Fitting a nanobody to a fungal PH domain-containing protein

How does a binder grip a site where greasy side chains lie among charges and exposed backbone? It must cover the nonpolar groups while giving the polar ones partners to replace water. That is the problem posed by this PH domain-containing protein from Sordariomycetes. All structures and outcomes here come from computation, and none from experiment.

The target: MMKPLYNAFIRTHHITSRKKVQRLRHAAQVLQVDFVMLRFGGAPGLMYVESQSEEAVAEWVAAVHSLRYKDYRCLRKPSPVQAAEFGAQADANIAVERLGDGFHEIYSVAEFGKQIDLRGLRDWWQKAMGYKSE

The starting nanobody: QVQLVESGGRLVQTGGSLRLSCAASGDTSRIYEMGWFRQAPGKEREFVAAINGAGTSKYYADSVAGRFTISRDNAKNTVALQMNSLKPEDTAIYYCAARSSSSSSARLVYWGQGTQVTVSS

In silico complex, binder last:
């Protein structure tokens, strides 16, 4: 039977600890999470996780929480993905390639947001970031 | 490893209705999205509608919004496209598509063979 993907979205003040990122990469491997991307650098810190295993998403989010990032907020708790990728569109004037499964470091909010757009999650993301009202 | 079989395409008059069906078989456990595309002669394949694995998110191309409805039957691994108020511009081969995650970290799209819809004036 067709199963949903599950995702979560986390904001922190920043993500600058290579030791903490390494622990999160290891956790993603052990939990067999399908996709993680995080925005490394100064404010804001952003993390997105996705898997067909709800438990893997929830446990990975718990791992982030346990690392005590400054200003940690889980802006979108583990839940079924409420979007479709077929028909999703990025800005027609900018060539954008969807990142494959794995663990990814990204260095700009704009690039992070483009990856979200490619997953059909623009509205969800804009609301989570406070760019758009709920 | 996944096979998609469309059915229901036929000749209908302008203003008519038609329901397409797509059955998924094989290793369907990692399918998380299904949708419909169409291709008219001499044109590129275009997006029509999509439904996510939860069955709660549905998306439509602007050209069909309000006229077409995508739905799924979880018990039978099928997805349907209800097409109302059909126009000659809807004439095309309609393809079912499924998006799947893979244990090899690649994501795959599977295509059906297509079903012909012809809308006459």
């Amino acid at each position: 039977m067709m199963k949903p993907l599950y995702n979560a979205f986390i904001r922190t003040h920043h993500i600058t600890s290579r030791k903490k990122v390494q622990r999160l990469r290891h956790a993603a491997q052990v939990l067999q999470v399908d996709f993680v991307m995080l925005r490394f650098g100064g404010a804001p810190g952003l993390m997105y996780v996705e898997s067909q295993s709800e438990e893997a998403v929830a446990e990975w989010v718990a791992a982030v929480h346990s690392l005590r990032y400054k200003d940690y907020r889980c802006l979108r708790k583990p839940s079924p993905v409420q979007a479709a990728e077929f028909g999703a569109q990025a800005d027609a004037n900018i060539a954008v390639e969807r990142l494959g499964d794995g663990f990814h470091e990204i260095y700009s909010v704009a690039e992070f947001g483009k990856q979200i757009d490619l997953r059909g999650l623009r509205d969800w993301w804009q609301k989570a970031m406070g760019y758009k009202s709920e | 490893q996944v096979q998609l079989v469309e059915s229901g395409g036929r000749l209908v008059q302008t203003g008519g209705s038609l329901r397409l069906s797509c059955a998924a078989s094989g290793d369907t456990s990692r399918i998380y999205e299904m949708g419909w595309f169409r291709q008219a002669p001499g044109k590129e394949r275009e997006f029509v509608a999509a439904i996510n694995g939860a069955g709660t998110s549905k998306y439509y191309a602007d050209s069909v919004a309000g006229r077409f409805t995508i739905s799924r039957d979880n018990a039978k691994n099928t997805v349907a496209l209800q097409m109302n108020s059909l126009k000659p511009e809807d004439t095309a081969i309609y393809y079912c598509a499924a998006r799947s995650s893979s244990s090899s970290s690649a994501r795959l799209v599977y295509w059906g063979q297509g079903t012909q819809v012809t809308v006459s004036s």

Numbering runs sequentially along each chain, with no antibody scheme. Residues belong to the nanobody unless marked as the target's. Each mutant is compared with the baseline, the best design so far.

Q: In CDR3, R99 packs against target E85 and F86 and forms a salt bridge with that glutamate. What does R99->I do?

A: The mutant ranks far lower, with no reliable pose. Isoleucine probably lacks the reach and polar tip that suit this spot.

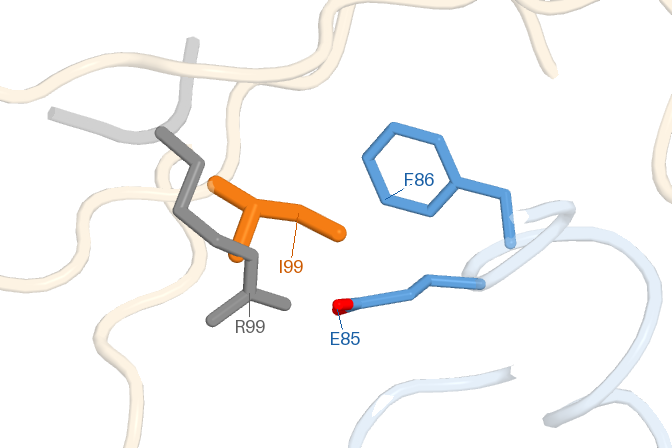
R99->I beside target E85 and F86, with the old side chain gray, the new one orange and target residues blue. Throughout, dashed lines are the polar contacts of just the one model drawn; the discussion ignores those that don't recur across predictions.

Q: Y32, in CDR1, rests against target L5 and E85. How does Y32->E fare?

A: It ranks far lower and cannot be placed confidently. It removes a packing surface and likely puts one negative charge beside another.

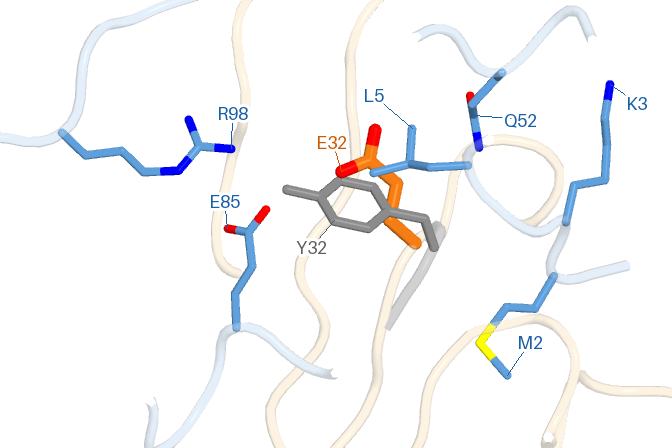
Y32->E near target L5 and E85, overlaid on the earlier pose.

Q: Y59, in CDR2, covers target A83 and A84. What follows from Y59->V?

A: This mutant ranks higher and becomes the baseline. Valine keeps target A83 and the pose shifts: Y32 trades target E85 for V81, and S29 gains a backbone hydrogen bond to target Q52. The smaller side chain may let the nanobody settle differently.

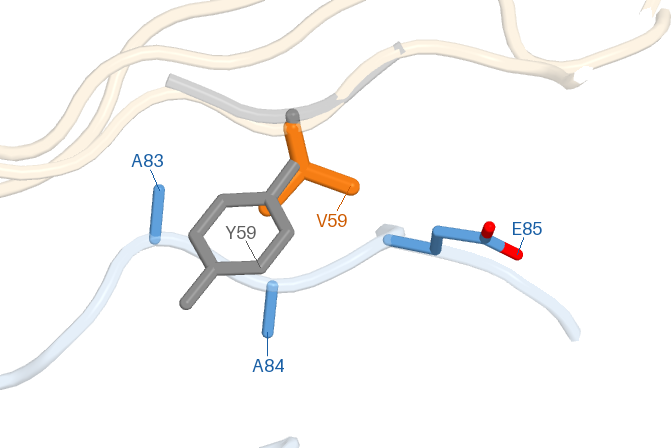
Y59->V with target A83, A84 and E85, shown in the new pose.

Q: T28 hydrogen-bonds to the backbone of target M1, T56 grazes target P80, and S101 packs against target L5. What about T28->V, T56->I and S101->G together?

A: The trio ranks far lower. V28 only brushes target M1, I56 has no lasting contact, and G101 merely skims target Q52. Losing the hydroxyls may matter, but no single substitution can be blamed.

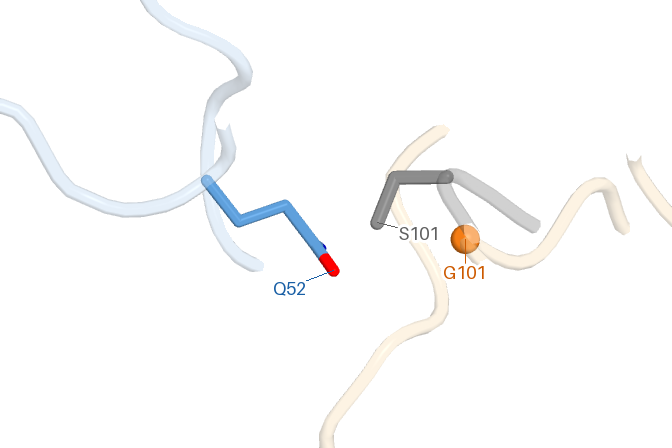
S101->G near target Q52, shown in the new pose.

Q: S29 and S100 make backbone hydrogen bonds to target Q52 and R98, respectively. N52 bonds to the backbone of target V81 and touches target A83. Where do S29->H, N52->Y and S100->A lead?

A: To a far lower rank and no dependable pose. The new rings may crowd these close polar contacts, though the effects cannot be separated.

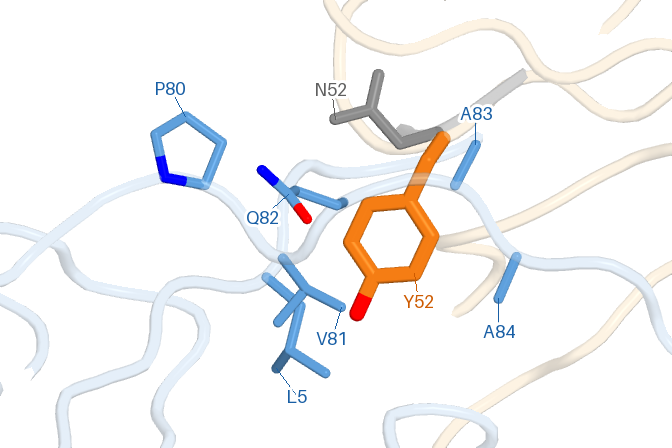
N52->Y near target V81, Q82 and A83, overlaid on the earlier pose.

Q: E33, in CDR1, lies against target A83 and F86 and hydrogen-bonds to the backbone of target A84. What happens with E33->S?

A: The rank hardly moves, and the baseline stays. Serine keeps only target F86, while R99 gains a bond to the backbone of target L118. The glutamate appears dispensable.

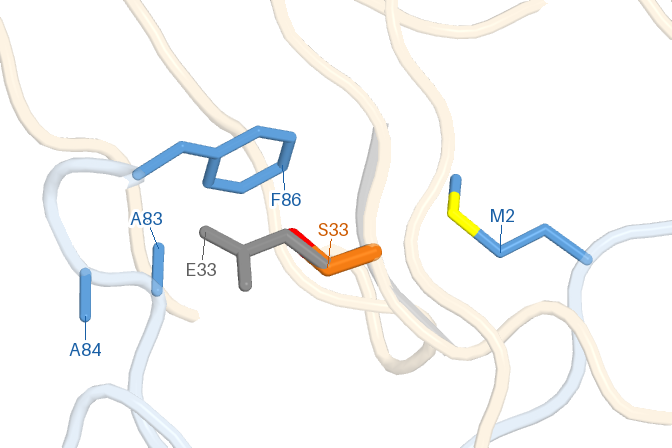
E33->S with target A83, A84 and F86.

Q: Suppose E33->S comes with M34->V and T56->D, where M34 packs against target M2 and T56 skims target P80. What then?

A: The combination ranks higher, and all three carry forward. V34 contacts target M1 as well as M2, C22 and A24 also meet target M1, and Y32 bonds to the backbone of target R119. S33 keeps target F86, and D56 still only grazes target P80. Valine may make room for the target's N-terminus, but we know only that E33->S alone is not enough.

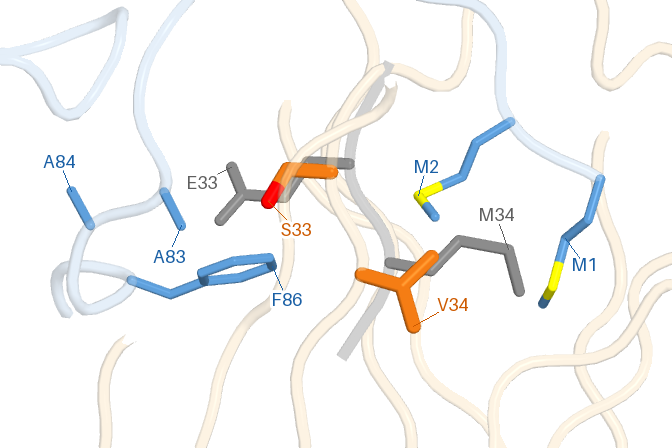
E33->S and M34->V with target M1, M2 and F86.

Q: G35, in CDR1, lightly touches target F86. What comes of G35->M?

A: A far lower rank, with no trustworthy pose. A side chain here probably takes space that the target's ring needs.

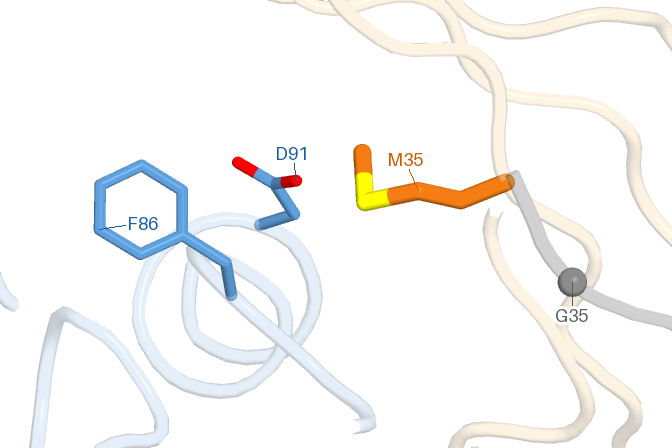
G35->M near target F86 and D91.

Q: Y32 packs against target L5 and V81 and bonds to the backbone of target R119. V34 touches target M1 and M2, and the backbone of S100 bonds to target R98. How do Y32->F, V34->I and S100->N compare?

A: Together they rank far lower. F32 keeps its packing but lacks the hydrogen bond, while N100 retains the backbone bond. Position 34 loses target M1, as do C22, A24 and V79. The missing hydroxyl and the bulkier isoleucine are both plausible causes.

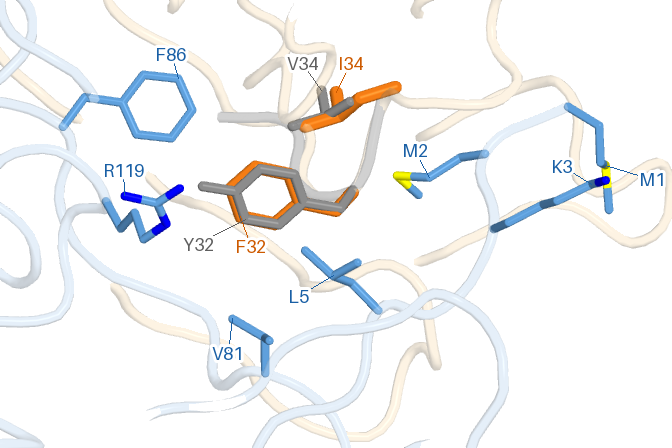
Y32->F and V34->I with target M1, M2, L5, V81 and R119.

Q: D56, in CDR2, sits just within reach of target P80. What is the effect of D56->Y?

A: Its rank is far lower. Tyrosine does pack on the proline, and R30 gains a salt bridge with target D34, but C22 loses target M1 and S57 no longer packs on target A83. These contacts do not clearly explain so large a fall.

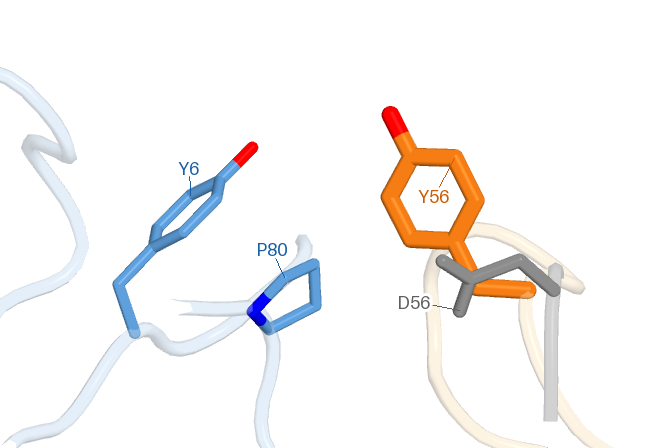
D56->Y beside target Y6 and P80.

Q: I31 packs against target M2 and pairs backbones with target K3. G53 skirts target M2, K3 and P4. S57 contacts target Q82 and A83, bonding to the latter's backbone. What do I31->E, G53->L and S57->N bring?

A: The mutant ranks far lower, and its placement is uncertain. Charge beside a methionine or bulk in place of glycine could each be responsible.

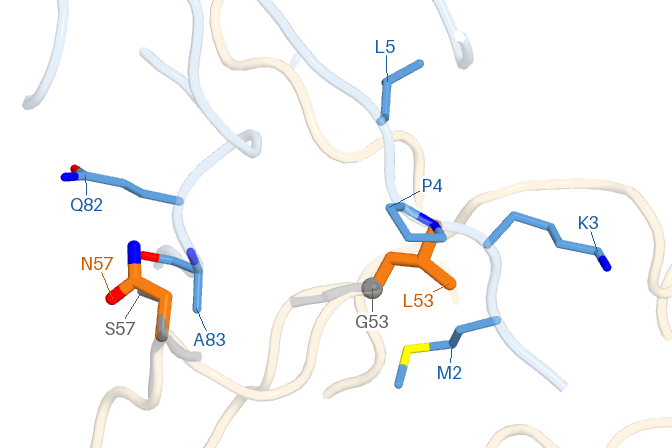
S57->N and G53->L near target M2, P4, Q82 and A83, overlaid on the earlier pose.

Q: A98, in CDR3, has a glancing contact with target F86. How about A98->D?

A: Far lower is where it ranks. Aspartate finds no stable partner on the target, C22 and A24 lose target M1, and I31 loses its backbone bond. A charge in this nonpolar neighborhood may unsettle the loops.

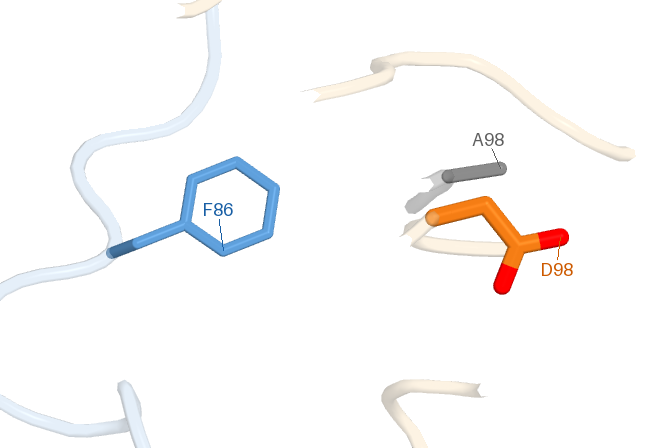
A98->D beside target F86.

Q: Return to G35, at the edge of target F86. What does G35->I give?

A: Like methionine, isoleucine ranks far lower and yields no convincing pose. Both are hydrophobic, so size is the likelier problem.

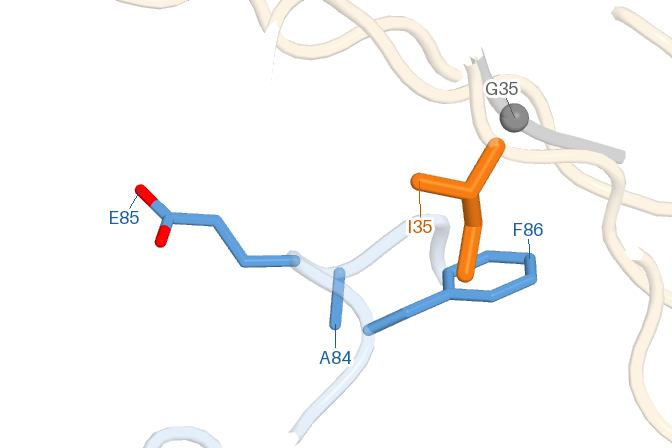
G35->I near target A84, E85 and F86, overlaid on the earlier pose.

Q: In CDR3, R99 now packs against target F86 without its salt bridge, A106 brushes target A95, and L108 covers target I94, A95 and R98. What of R99->N, A106->V and L108->I?

A: This set ranks lower. All three positions keep their partners, although S103 loses target D101. Subtler changes of shape or charge may be at work, and the contacts single out no cause.

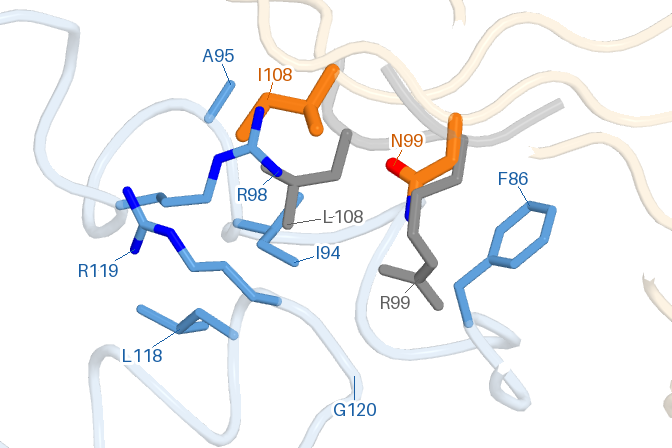
L108->I and R99->N with target F86, I94, A95 and R98.

Q: I31, in CDR1, leans on target M2 and shares a backbone hydrogen bond with target K3. What results from I31->V?

A: Valine ranks higher and joins the baseline. It keeps target M2 but drops the backbone bond. S33 now packs on target A84 and bonds to its backbone, and N52 meets target Q82, while a few contacts elsewhere lapse. Trimming one carbon may let the loops reseat.

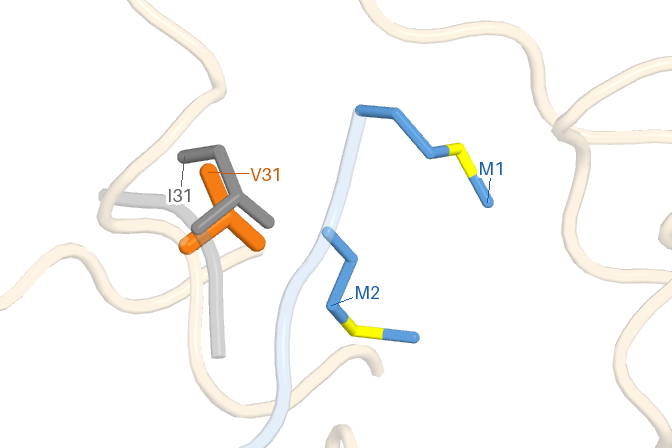
I31->V beside target M1 and M2.

Q: G53, in CDR2, passes close to target M2, K3 and P4. What does G53->K do?

A: It ranks far lower, without a credible pose. As in the mutant carrying leucine here, there may be no room for a large side chain, or the turn may need glycine's flexibility.

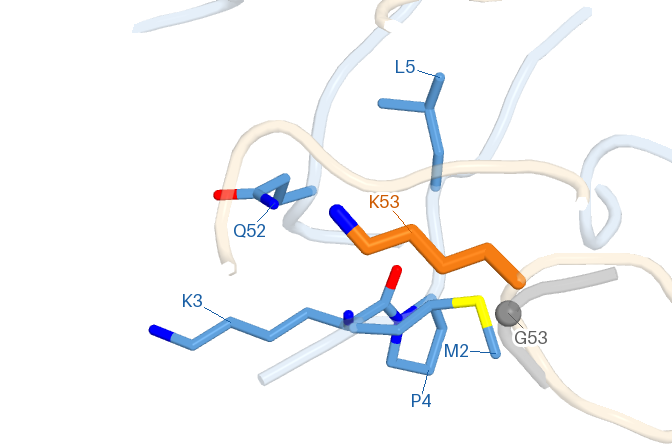
G53->K near target M2, K3 and P4, overlaid on the earlier pose.

The best design carries I31->V, E33->S, M34->V, T56->D and Y59->V. It ranks far higher than the start, and its predicted interface is confident.

Its sequence: QVQLVESGGRLVQTGGSLRLSCAASGDTSRVYSVGWFRQAPGKEREFVAAINGAGDSKVYADSVAGRFTISRDNAKNTVALQMNSLKPEDTAIYYCAARSSSSSSARLVYWGQGTQVTVSS

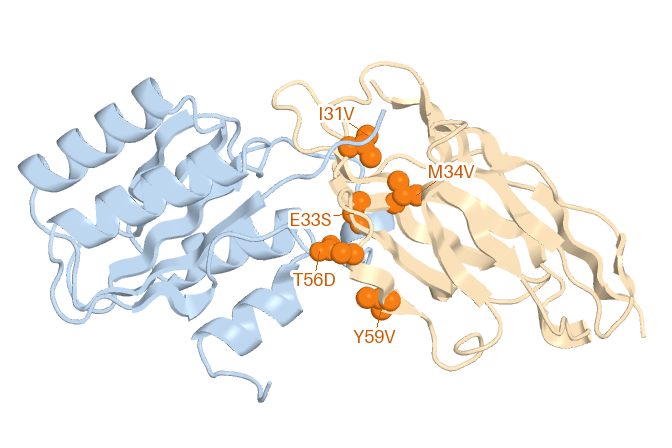
The final complex, with the target pale blue, the nanobody pale orange and the changed side chains as orange spheres.

What does this target want? The predictions favor a nonpolar cradle for target F86, built from F37, A50, A97, R99 and V109, with G35 and A98 left small. They favor compact valines at 31 and 34 against target M2, valine over tyrosine at 59, and L108 across target I94 and A95.

Around that packing, the models favor polar groups that reach the target's backbone: Y32 to target R119, S33 to target A84, N52 to target V81, S57 to target A83, and R99 to target E85 and L118. They argue against bulky side chains at 35 and 53, tyrosine at 56, acids at 32 and 98, and isoleucine at 99.